Side-chain replacements in a minibinder against an Fe2OG dioxygenase

The starting design was an 85-residue minibinder of three helices, set against an Fe2OG dioxygenase domain-containing protein from Crinalium epipsammum. Nothing was measured in a laboratory: every structure and every outcome here is a computed prediction.

Target sequence: MEQDVSRYAPGRHRIWLFHQANLQMPPETTEAYFDQFFWKISQKIYPGCQIALLTFGGKSNEINSDARIDWHRDHTYAEELAFGINFGGKAEFGYDFNRQAGDRRTIELAPGDVYKFNCKHTHALLSHEAQRFSLILWKIRKDKRYPGLKICDRISKLLTK

Starting design: MENEFFAMGQGVLLLVFEVMKIKDEEEQKKRLEEIVEKRSKAMDKVFKKYIKDKKEREEFRKEFKNKFRSQLYKTYEKEKELRKR

In silico complex, binder last:
Amino acid sequence: MEQDVSRYAPGRHRIWLFHQANLQMPPETTEAYFDQFFWKISQKIYPGCQIALLTFGGKSNEINSDARIDWHRDHTYAEELAFGINFGGKAEFGYDFNRQAGDRRTIELAPGDVYKFNCKHTHALLSHEAQRFSLILWKIRKDKRYPGLKICDRISKLLTK
Amino acid sequence: MENEFFAMGQGVLLLVFEVMKIKDEEEQKKRLEEIVEKRSKAMDKVFKKYIKDKKEREEFRKEFKNKFRSQLYKTYEKEKELRKR
Repeated sequence: MEQDVSRYAPGRHRIWLFHQANLQMPPETTEAYFDQFFWKISQKIYPGCQIALLTFGGKSNEINSDARIDWHRDHTYAEELAFGINFGGKAEFGYDFNRQAGDRRTIELAPGDVYKFNCKHTHALLSHEAQRFSLILWKIRKDKRYPGLKICDRISKLLTK
Repeated sequence: MENEFFAMGQGVLLLVFEVMKIKDEEEQKKRLEEIVEKRSKAMDKVFKKYIKDKKEREEFRKEFKNKFRSQLYKTYEKEKELRKR
């Protein structure tokens, strides 16, 4: 019991970033944050992308299975093409090269690697070094886009204190 | 501005926790600079690939390095103060 309370490293953390899209997910609006530097570099990598996910987590003091992302497919409202940027550490990216028959392979990512993938194919983050960060970039399908940028009130309040 | 802090600060805090495991303050500062250089080098791979204009690429390098160093050291100093209490 006390062992679980004494963990030093938090689990995986996620920060949603987007610029000009008002992205809503049932049942509630997803909170998002704008960062100008990440916006500028994301437009160099994937011009026209509208949402990004910055993820990070530590394994600095213990092995933490919550730091991995099991095999999944990304949002149905996203276009198929996605980009991932890996930095801070190595990671093992799982990717299914054949959506119908299955052809899961592991790809090692080095710091600074940028990779593109079909986010409707099953993929995973199987492992990573403690200092690893990632940025994943998506475009929203034209038939799912909302006008304007919607800023989350909770994040705005936290930033003004 | 604290806007960028939320986007980047969580990763920086974990890095600072690792640095704080080092007992010697001078070695802590050496480690901080090693972290800055390593992250800048990794990001430079992205800049070289996706930013064709040399002047613009140098601006991205400088901005990233300055922003990351600033956040890393700010967080380090805050953590030092908190542990004195």

The binder's second and third helices covered a hydrophobic patch that included target Phe37, Ile41, Ile45 and Val114, using Val46, Phe47, Tyr50, Phe60 and Phe64. Around it, binder Lys45, Glu56, Glu63 and Lys67 formed salt bridges with target Asp113, Lys44, Lys40 and Asp35, respectively. The opening loop and first helix reached toward target Ile15, Phe38 and Phe56. Each new design was built on the best so far, the incumbent, and compared with it.

A42I, in the binder's second helix, was expected to leave affinity about the same. Isoleucine rested on target Pro111 just as alanine had, so the extra carbons found no new partner, while binder Val46 lost touch with target Ile45. Alanine stayed.

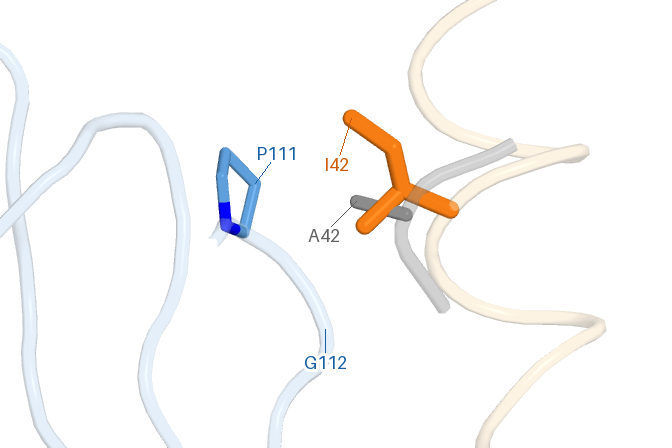
A42I beside target Pro111 and Gly112, with the old side chain gray, the new one orange and target residues blue. Each close-up shows one of several predicted models, with close polar atoms joined by dashes; the text follows the consensus of the predictions, so the two can differ.

A42S was expected to enhance affinity. Serine also lay against target Pro111, and elsewhere binder Leu14 left target Pro10 and the Lys67 salt bridge disappeared. A small hydroxyl group may suit a spot beside exposed loop backbone, but these contacts did not explain the gain. This design became the incumbent.

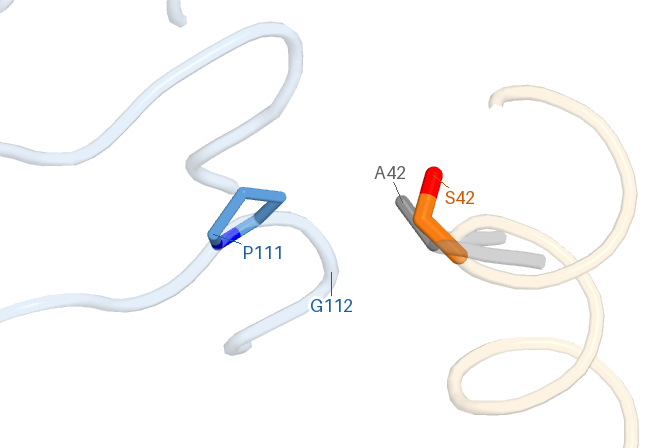
A42S with target Pro111 and Gly112.

K45N, a turn along the same helix, made little difference to predicted affinity. Lysine had formed a hydrogen bond to the backbone of target Pro111 and a salt bridge with Asp113; asparagine kept only the contact with Gly112. Binder Ser42 traded its Pro111 contact for a backbone hydrogen bond to Gly112, which may have compensated. Lysine was retained.

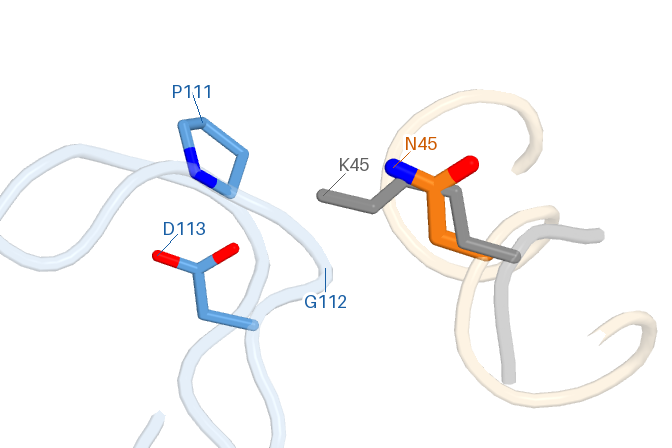
K45N with target Pro111, Gly112 and Asp113.

The pair S42L/K45F was expected to reduce affinity sharply. The complex could no longer be placed with confidence, so there were no reliable new contacts to read. Two bulky hydrophobic groups may have crowded the target's Pro111 to Asp113 stretch, but neither could be blamed alone, especially as isoleucine had been tolerated at 42. Both were discarded.

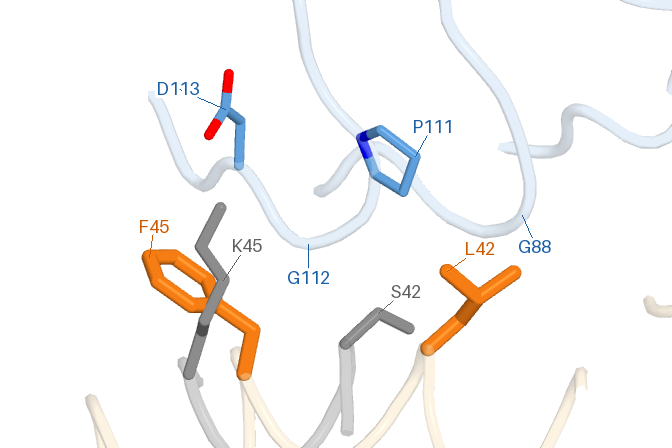
S42L/K45F with target Gly88, Pro111, Gly112 and Asp113.

With L14M, in the first helix, affinity was expected to rise. Leucine had only grazed target Gly57, whereas the longer, more flexible methionine reached Pro10 and Ala130. Binder Phe17 and Glu79 also engaged target Arg7, though binder Arg39 lost target Phe133. Better seating of this end of the binder plausibly helped, and Met14 joined Ser42 in the incumbent.

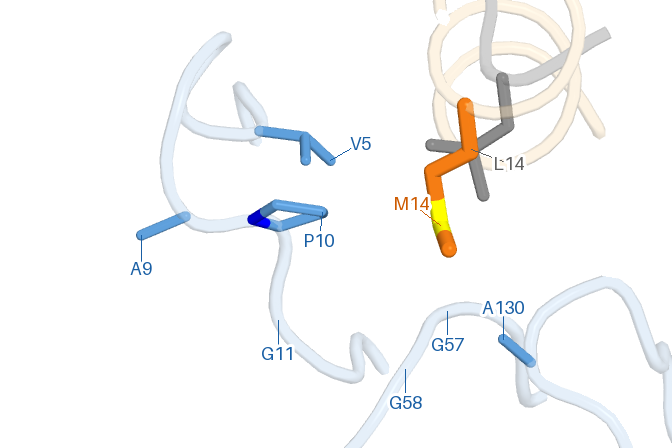
L14M among target residues including Pro10, Gly57 and Ala130.

F60I, in the third helix, brought a large expected drop in affinity. The phenylalanine had spanned Phe37, Lys40, Ile41 and Lys44 along a target helix, and with isoleucine the binder had no dependable placement. A shorter, branched side chain probably could not cover the same surface as the broad ring. Phe60 was kept.

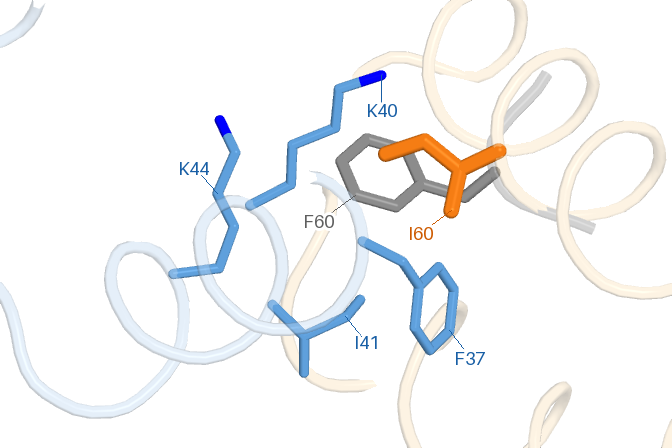
F60I with target Phe37, Lys40, Ile41 and Lys44.

F64M was also expected to reduce affinity greatly. Methionine still touched target Phe37, but the ring-to-ring contact was gone. Several distant contacts shifted, and binder Phe5 and Ala7 both lost target Asp35, including Ala7's backbone hydrogen bond. The ring at 64 may therefore have helped to position the whole binder, and it remained.

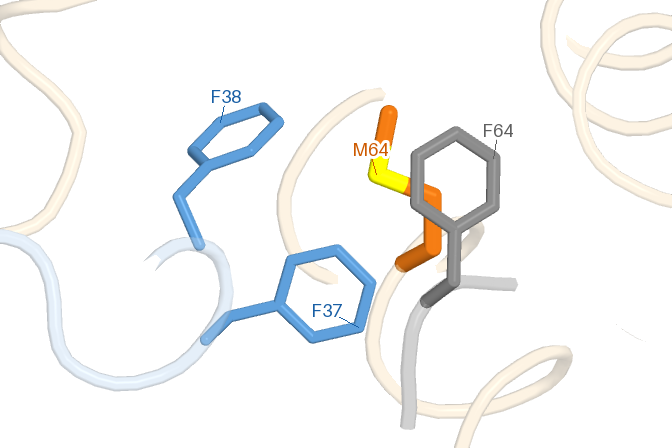
F64M with target Phe37 and Phe38.

Together, R39Y/L82A were expected to enhance affinity. In the second helix, Tyr39 kept arginine's contact with target Gly88, packed against Phe133 and made a hydrogen bond to the backbone of Gln131. In the third, Ala82 gave up leucine's contact with target Arg7, which binder Phe17 and Glu79 also left. Meanwhile binder Lys38 bonded to the Gly88 backbone, and Ala7 reached target Leu17. Tyrosine's ring and hydroxyl appeared well matched to an aromatic neighbour beside exposed backbone, but neither replacement was tested alone. Both were carried forward.

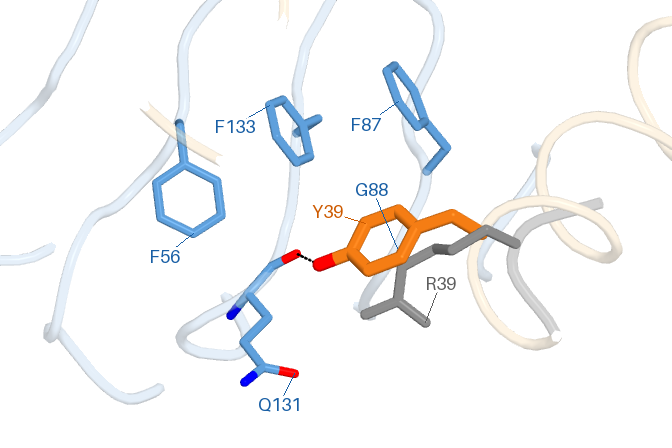
R39Y with target Phe56, Phe87, Gly88, Gln131 and Phe133.

F64Y had no clear effect on predicted affinity. Tyrosine lay against target Phe37 as phenylalanine had, and binder Lys67 joined it there. Set beside the methionine result, this suggested that the aromatic ring mattered and that an added hydroxyl was merely tolerated. The incumbent kept Phe64.

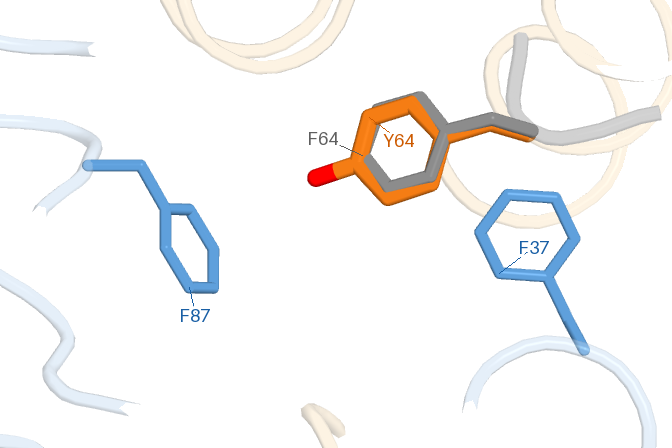
F64Y with target Phe37 and Phe87.

For A7V, in the opening loop, expected affinity was essentially unchanged. Valine preserved alanine's contacts with target Leu17, Asp35 and Phe38 and added Leu54. However, the backbone hydrogen bond to Asp35 was lost, and binder Phe5 came away from target Ile15 and Tyr33. Gains and losses may have cancelled, and valine was not adopted.

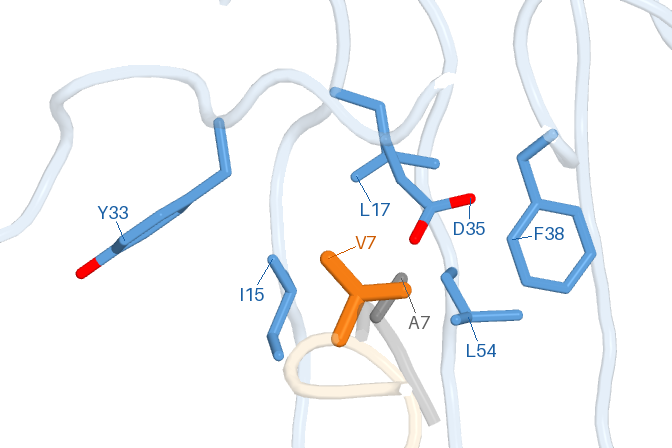
A7V among target residues including Leu17, Asp35, Phe38 and Leu54.

M14V was predicted to bind about as well as the incumbent. By then Met14 lay against target Phe56 instead of Pro10 and Ala130, and valine made the same contact. Methionine's reach apparently mattered little in this arrangement, but it stayed.

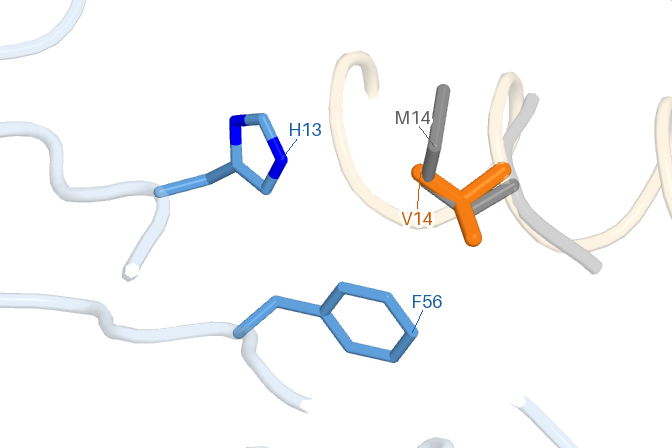
M14V with target His13 and Phe56.

A7L/E56D was expected to reduce affinity. Leu7 added a contact with target Ile15 but, like valine, lost the hydrogen bond to Asp35 and loosened binder Phe5 from Ile15 and Tyr33. In the third helix, the shorter Asp56 maintained glutamate's salt bridge with target Lys44. Crowding in the loop seemed the likelier cause, although the pair did not isolate it. Neither was kept.

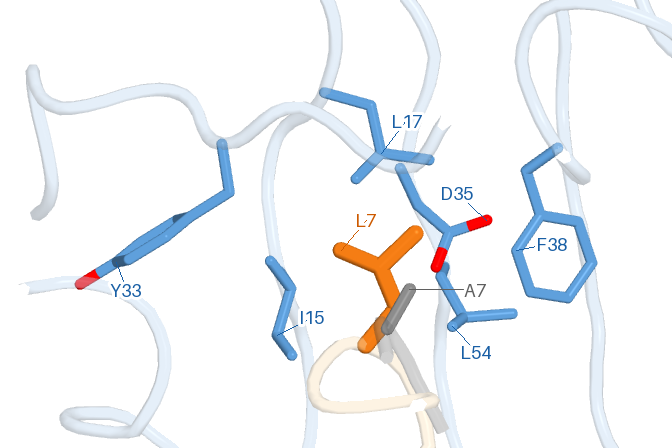
A7L among target residues including Ile15, Leu17, Tyr33, Asp35 and Phe38.

The charge reversal K45E left expected affinity roughly level. Like asparagine, glutamate touched target Gly112 without the Pro111 hydrogen bond or the Asp113 salt bridge. Those interactions evidently contributed little, perhaps because water competes well for charged groups at an interface's edge. Lys45 remained.

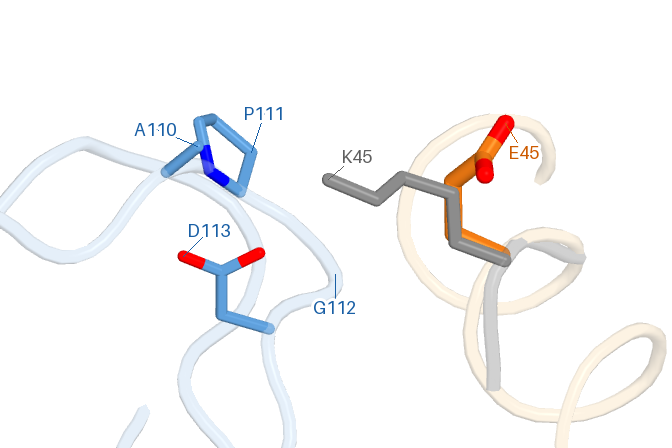
K45E with target Ala110, Pro111, Gly112 and Asp113.

V46I/E56D was expected neither to enhance nor to reduce affinity appreciably. In the second helix, Ile46 held valine's contacts with target Ile41, Gly112 and Val114 while exchanging Ile45 for Ile85, and binder Met43 gained target Phe37. Asp56 again paired with target Lys44. Its tolerance here pointed further toward Leu7 as the earlier problem, without proving it. The incumbent stood.

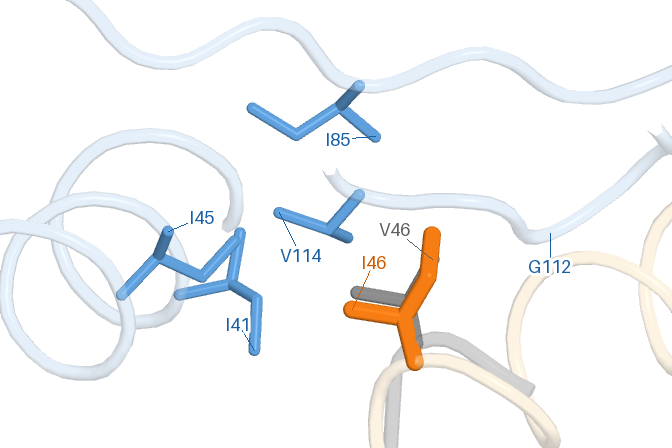
V46I with target Ile41, Ile45, Ile85, Gly112 and Val114.

E2I, near the binder's amino terminus, did not noticeably move predicted affinity. Neither glutamate nor isoleucine made lasting contact with the target, so the added hydrophobic surface had nothing to settle against. Glutamate was left in place.

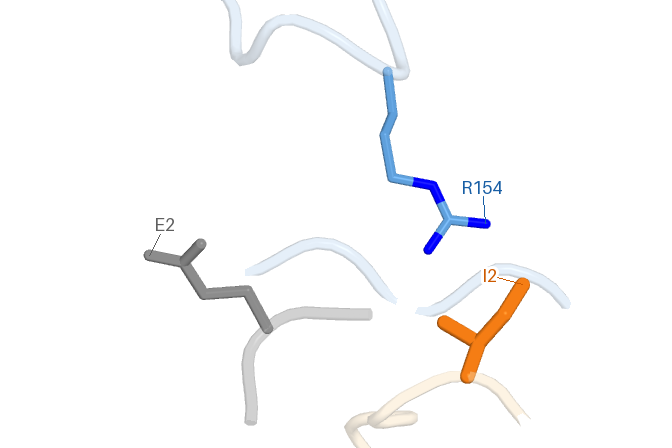
E2I with target Arg154, the old binder laid onto the new pose.

The best design overall carried L14M/R39Y/A42S/L82A. It had a confidently modelled interface and was expected to bind far more strongly than the starting design. In this complex, binder Ser42 lay against target Phe87 and formed a hydrogen bond to the Gly88 backbone, a possible late clue to the value of its hydroxyl.

Final design: MENEFFAMGQGVLMLVFEVMKIKDEEEQKKRLEEIVEKYSKSMDKVFKKYIKDKKEREEFRKEFKNKFRSQLYKTYEKEKEARKR

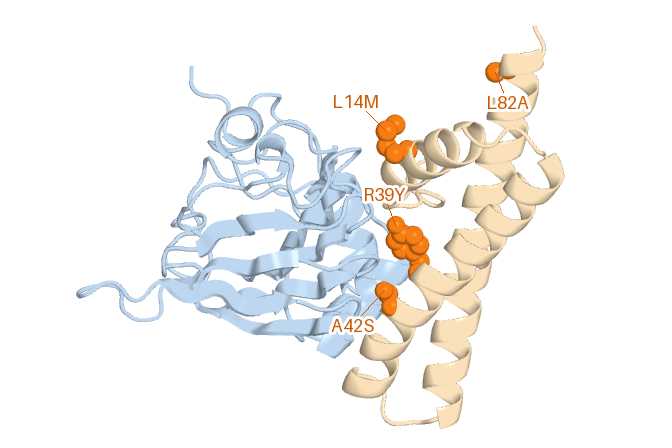
The final complex, with the target pale blue, the binder pale orange and side chains that differ from the start as orange spheres.

Against this target, the predictions favored aromatic rings at binder positions 60 and 64, over target Phe37 and its helix. Binder Val46, Phe47 and Tyr50 completed the hydrophobic cover of target Ile41, Ile45 and Val114, although only position 46 was varied. Near target Gly88 and Phe133, the preferred residues were serine at 42 and tyrosine at 39, the latter tested only with Ala82. Methionine or valine served at 14, and alanine sufficed at 7, where it preserved the backbone bond to target Asp35. Position 45 accepted polar side chains regardless of charge, and extra hydrophobicity at 2 earned nothing. The changes to avoid were aliphatic substitutes for the rings at 60 and 64, bulky hydrophobic groups at 42 and 45 together, and probably leucine at 7.